Client: The target is MnhE, a subunit of a multicomponent Na+:H+ antiporter from Rhodobacterales.

Target sequence: MNGFLFNLLLAFAWAAMTGDYSLGSIATGAVLGFVALWLSQPLTGIDRLYFKRLYRITYLALFFLWELILSSIKVAWDVIRPVPRNNPALIDIPLTVKNDFEILLLTNLISLTPGTLSVDVSEDRETLIVHAMFADDPDALRKDIKDGFERLIMGVFET

Starting minibinder: SKIEALERLLDHHYGAAFEIMPKLAAILFEDDEEVKEELIEEAREEYEKIIEKQFKLWKELKSQ

Consultant: Every structure and effect on binding here comes from computation, not experiment.

Client: Is the binder's Ile20→Leu mutant predicted to bind more strongly than the parent sequence?

Consultant: No, about equally. Ile20 only grazes the target's Asn108 and Leu112. Leucine rests against them more fully, to no evident benefit, so Ile20 stays.

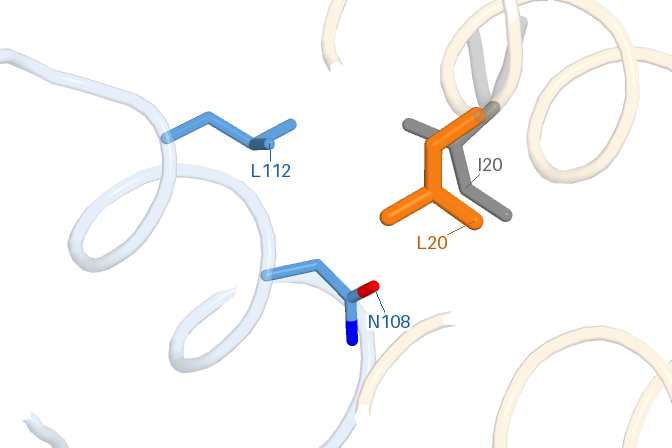
Ile20→Leu beside target Asn108 and Leu112, with the old side chain gray, the new one orange and target residues blue. Dashes in these pictures mark polar contacts in a single prediction; the text goes by what most predictions agree on, which may be fewer bonds.

Client: Should Ile40→Phe go into affinity maturation?

Consultant: It's optional; predicted binding seems unaffected. Ile40, in the binder's second helix, already meets the target's Phe101. The larger ring adds Asp100 and Leu104, and binder Tyr47 gains a hydrogen bond to target Val119's backbone, but the parent sequence stands.

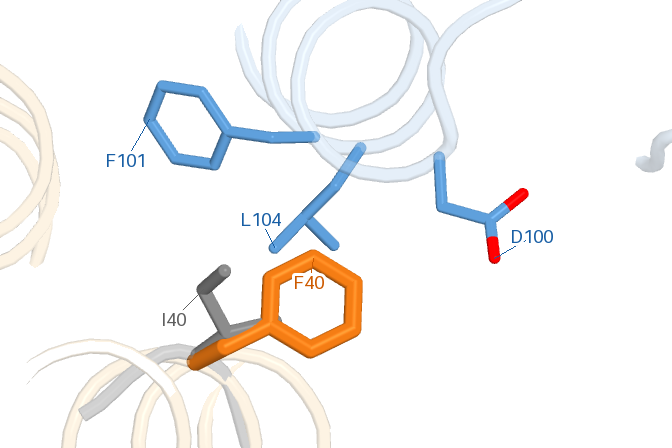
Ile40→Phe with target Asp100, Phe101 and Leu104.

Client: What's the binding outcome of Ile20→Gln with Ile50→Thr?

Consultant: A predicted improvement, and both carry forward. Old and new side chains alike only skim the target, near Leu112. Binder Tyr47 trades its hydrogen bond to target Ser111 for one to Val119's backbone. Polar residues may suit these fringe positions, but the contacts don't clearly explain the gain.

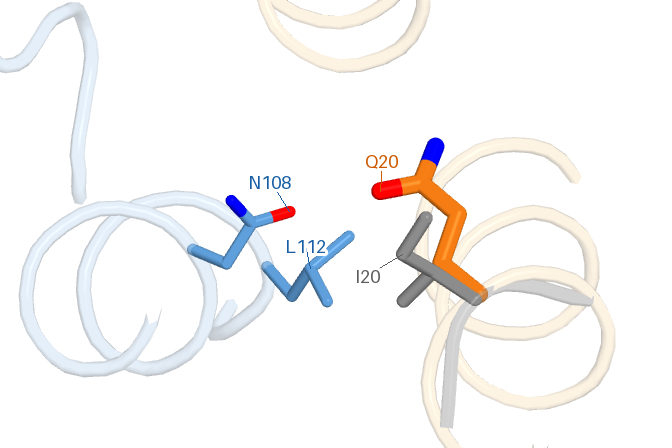
Ile20→Gln near target Asn108 and Leu112.

Client: Is Gln54→Asn expected to bind more strongly?

Consultant: Yes, and it joins the parent sequence. Glutamine hydrogen-bonds to the target's backbone at Ser111 and Thr116; asparagine bonds at Ser111 and Leu117 and nestles against Leu117. The shorter amide may let the helix sit closer, since binder Tyr47 regains its bond to Ser111 and binder Ile51 meets target Ser118.

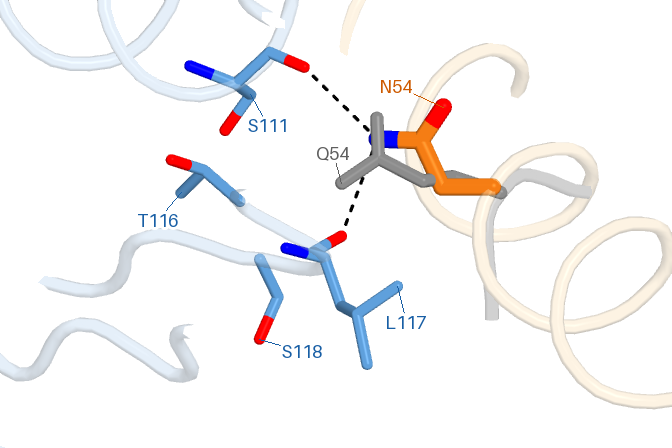
Gln54→Asn with target Ser111, Thr116, Leu117 and Ser118.

Client: Should Ala17→Met, Ala26→Pro and Leu28→Met go into maturation together?

Consultant: No; they seem to undermine predicted binding. Met17 adds the target's Leu65 to Phe64, while Met28 exchanges target Phe157 for Leu105 and a backbone hydrogen bond with Arg53. However, binder Met21 loses Phe64, and Tyr47 its Ser111 bond. Position 26 makes no lasting contact, but proline could distort the first helix. Blame can't be assigned individually.

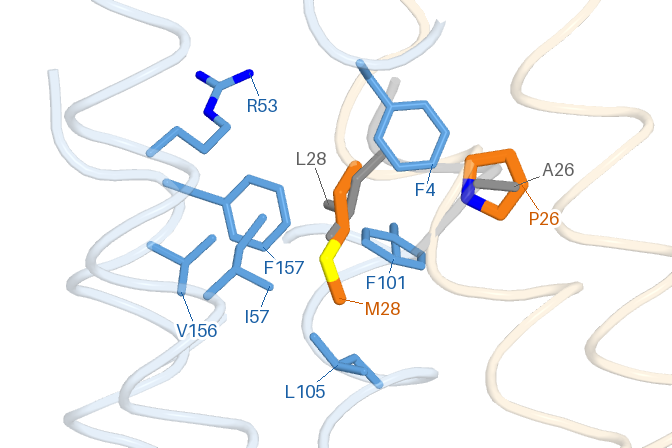
Leu28→Met and Ala26→Pro, with target residues including Arg53, Ile57, Phe101 and Phe157.

Client: What happens to binding with His13→Asp and Ile51→Leu?

Consultant: A large predicted reduction, with no reliable bound arrangement. His13 normally hydrogen-bonds to the target's Leu112 backbone and lies against Leu112 and Pro114, while Ile51 meets target Ser118. A short, charged aspartate probably suits that nonpolar loop poorly, though either substitution could be responsible.

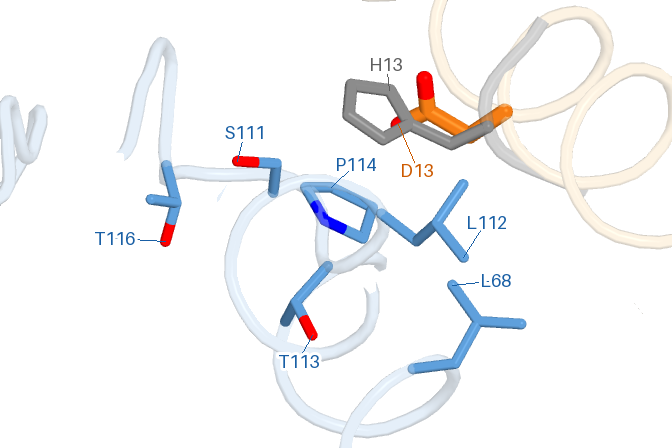
His13→Asp overlaid on the parent's pose, near target Leu112, Thr113 and Pro114.

Client: Is Glu19→Tyr a stronger binder in the predictions?

Consultant: No, much weaker, and the complex can't be modelled confidently. Glu19 has no persistent contact with the target, so contacts don't explain this.

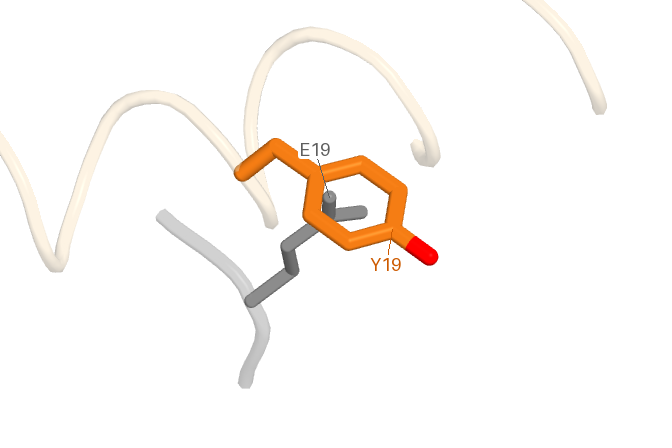
Glu19→Tyr, with no target residue close enough to draw.

Client: Does Tyr47→Asp belong in the maturation round?

Consultant: No; predicted binding falls sharply, leaving no dependable docking. Tyrosine lies against the target's Thr107, Asn108 and Ser111 and hydrogen-bonds to Ser111 and Val119's backbone. Aspartate presumably lacks both the ring's surface and its reach.

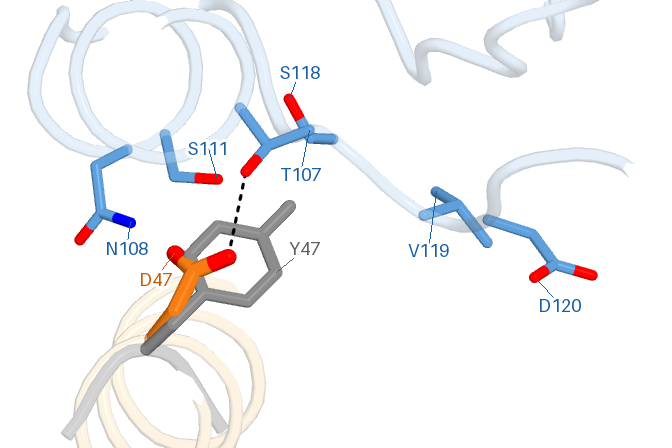
Tyr47→Asp with target Thr107, Asn108, Ser111 and Val119.

Client: What's the outcome of Leu61→Phe?

Consultant: A reduction in predicted binding. Both side chains, near the binder's C-terminus, touch the target's Val79, so the ring finds no new partner. Binder His13 and Phe29 pick up contacts, but Met21 loses target Leu109, suggesting that the added bulk shifts the fit. Leu61 stays.

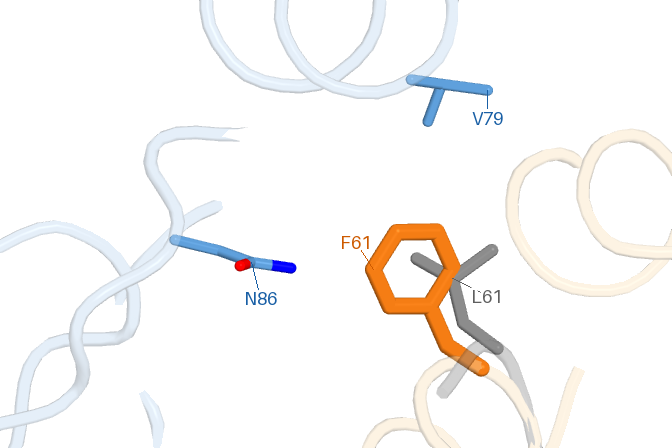
Leu61→Phe with target Val79 and Asn86.

Client: Is the Leu10→His, Ala16→Tyr and Ile51→Tyr mutant predicted to be stronger?

Consultant: No, far weaker, with no trustworthy placement. In the parent sequence, Leu10 sits against the target's Ser72 and Pro114, Ala16 brushes Leu112, and Ile51 meets Ser118. Polar histidine or the bulky tyrosines could disrupt that fit, but their effects can't be separated.

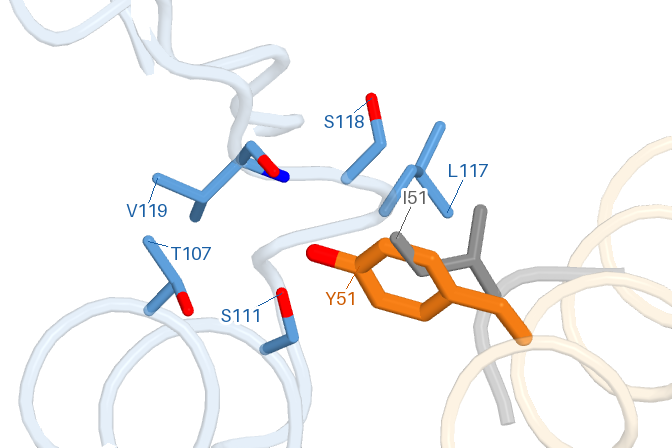
Ile51→Tyr overlaid on the parent's pose, near target Leu117, Ser118 and Val119.

Client: Should Ala25→Val, Leu28→Val and Phe55→Tyr go into maturation?

Consultant: Yes; together they seem to boost predicted binding, and all enter the parent sequence. Val25 reaches the target's Ile57, which alanine missed. The smaller Val28 gives up Ile57 and Phe157, keeps Phe101 and meets Arg53. Tyr55 retains phenylalanine's contacts with target Leu117, Ser118 and His131, adding hydrogen bonds to Ser118 and His131. Binder Phe18 and Phe29 also gain contacts. Both the new hydroxyl and the repacking could contribute.

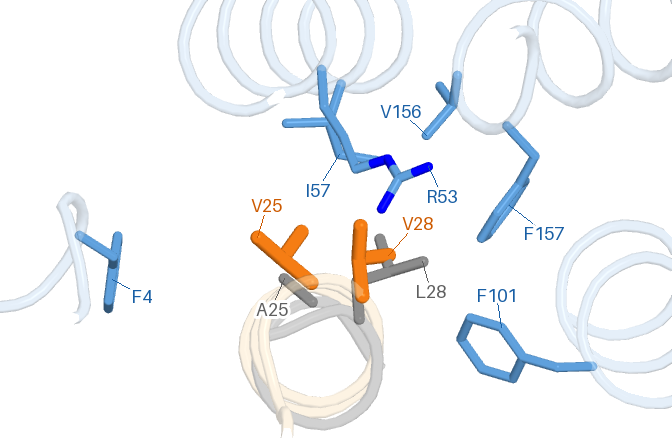
Leu28→Val and Ala25→Val, with target residues including Arg53, Ile57 and Phe101.

Client: How does His13→Pro affect binding?

Consultant: It brings a steep predicted reduction, with no convincing complex. Proline cannot supply histidine's hydrogen bond to the target's Leu112 backbone, and it may kink the helix facing that loop.

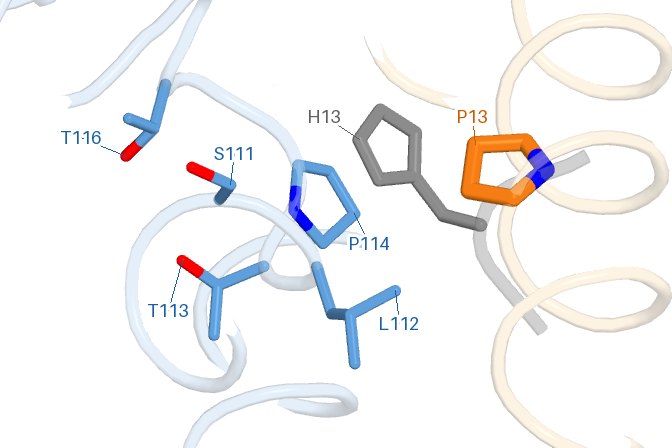
His13→Pro overlaid on the parent's pose, near target Leu112, Thr113 and Pro114.

Client: Is the mutant with Ala17→Gln, Phe29→Leu and Thr50→Val expected to be stronger?

Consultant: No, much weaker. Gln17 still meets the target's Phe64, and Val50 remains marginal. But where Phe29 lies across target Tyr50, Arg53, Leu54 and Ile57, leucine merely grazes Phe4. Binder Tyr14 and Phe18 also lose packing. The missing ring is a plausible cause, though it isn't tested alone.

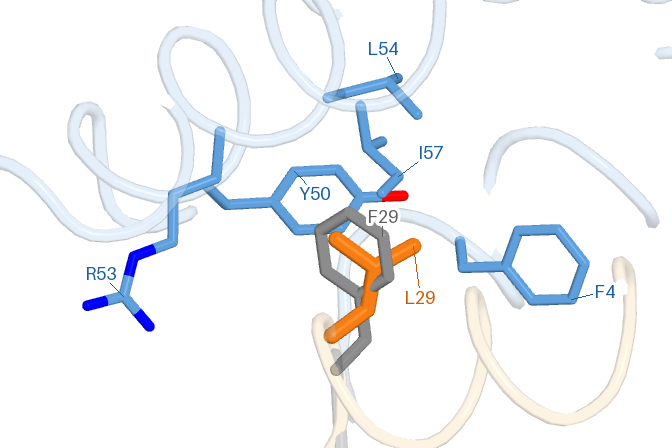
Phe29→Leu with target Phe4, Tyr50, Arg53, Leu54 and Ile57.

Client: Should Tyr47→Arg and Ile51→Leu go into maturation?

Consultant: No; they seem to undermine predicted binding severely, and the binder's placement becomes uncertain. Flexible, charged arginine probably cannot reproduce tyrosine's fit between the target's Ser111 and Val119, consistent with the aspartate result. Leucine could also disturb the contact with target Ser118.

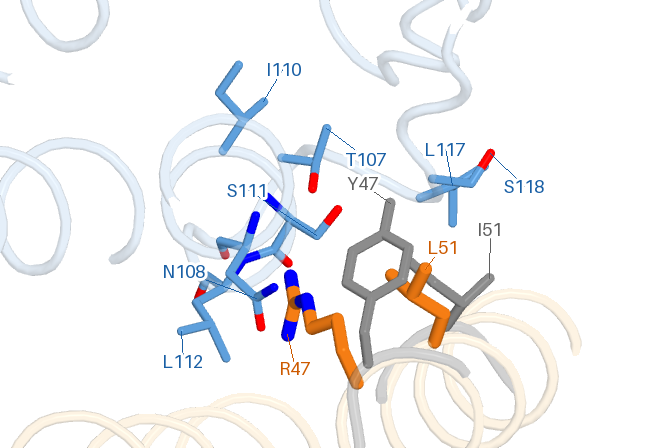
Tyr47→Arg and Ile51→Leu overlaid on the parent's pose, near target Asn108, Ser111 and Ser118.

Client: What's the outcome of Val25→Thr, Ile51→Pro and Tyr55→Phe?

Consultant: A large predicted reduction, without a credible binding mode. Threonine puts a hydroxyl where valine meets the target's Ile57, and phenylalanine removes the one bonding to target Ser118 and His131. Earlier parents accommodate Phe55, so proline breaking the second helix is a likelier suspect.

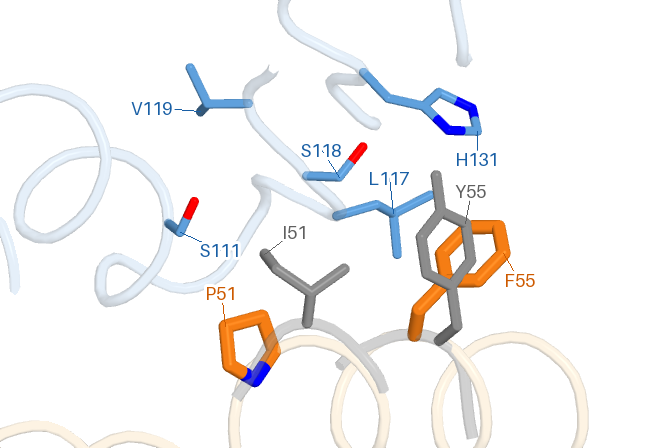
Tyr55→Phe and Ile51→Pro overlaid on the parent's pose, near target Leu117, Ser118 and His131.

Client: Is Lys2→Glu with Leu6→His predicted to strengthen binding?

Consultant: No, it is far weaker, with no settled position on the target. Lys2 rests on the target's Val79, and Leu6 on Ala76 and Val79. That nonpolar patch probably prefers leucine and lysine's long hydrocarbon stem, although neither substitution is isolated.

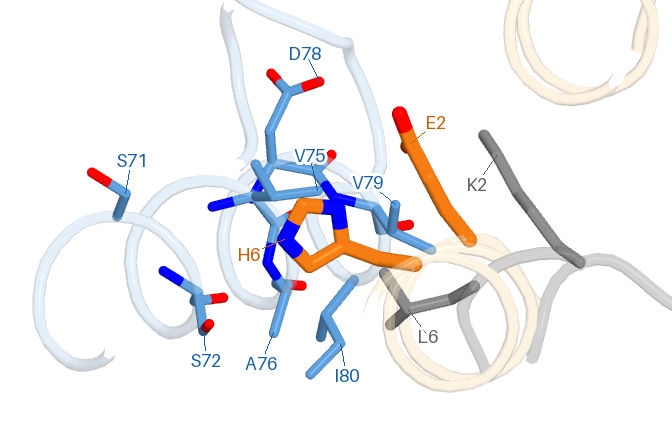
Leu6→His and Lys2→Glu overlaid on the parent's pose, near target Ala76 and Val79.

Client: Which design comes out best?

Consultant: The one carrying Ile20→Gln, Ala25→Val, Leu28→Val, Ile50→Thr, Gln54→Asn and Phe55→Tyr. It has a confidently modelled interface and is predicted to bind far better than the start.

Final sequence: SKIEALERLLDHHYGAAFEQMPKLVAIVFEDDEEVKEELIEEAREEYEKTIEKNYKLWKELKSQ

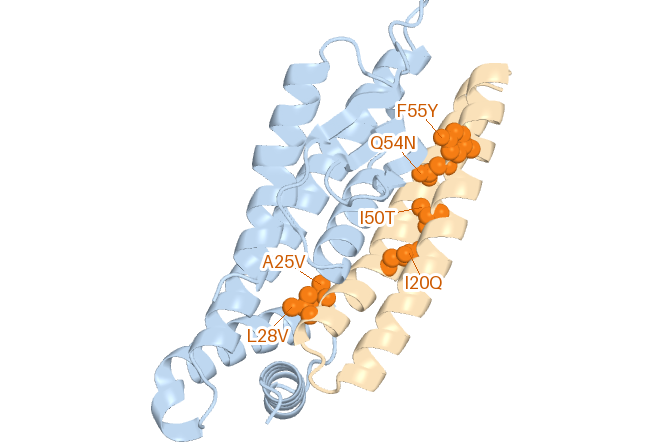
The final complex, with the target pale blue, the binder pale orange and the substituted side chains as orange spheres.

Client: What does this target want from a binder?

Consultant: The predictions favor a largely nonpolar first helix: Leu6 against target Ala76 and Val79, Leu10 against Pro114, Met21 against Phe64, compact valines at 25 and 28, and aromatic Phe29 across target Tyr50, Arg53, Leu54 and Ile57. Within that face, binder His13 and Tyr14 hydrogen-bond to target Leu112's backbone and Ser72, respectively.

On the second helix, they favor uncharged hydrogen-bonding side chains: Tyr47 for target Ser111 and Val119, the short Asn54 for the backbone around Ser111 and Leu117, and Tyr55 for Ser118 and His131. Binder positions 20 and 50 accept polar residues.

They argue against aspartate or arginine at 47, proline within the helices, phenylalanine at 61 and tyrosine at 19. His13 and Ile51 look worth keeping, though Ile51 only ever changes alongside other residues. Extra contact alone, as with Leu20 or Phe40, brings no predicted gain.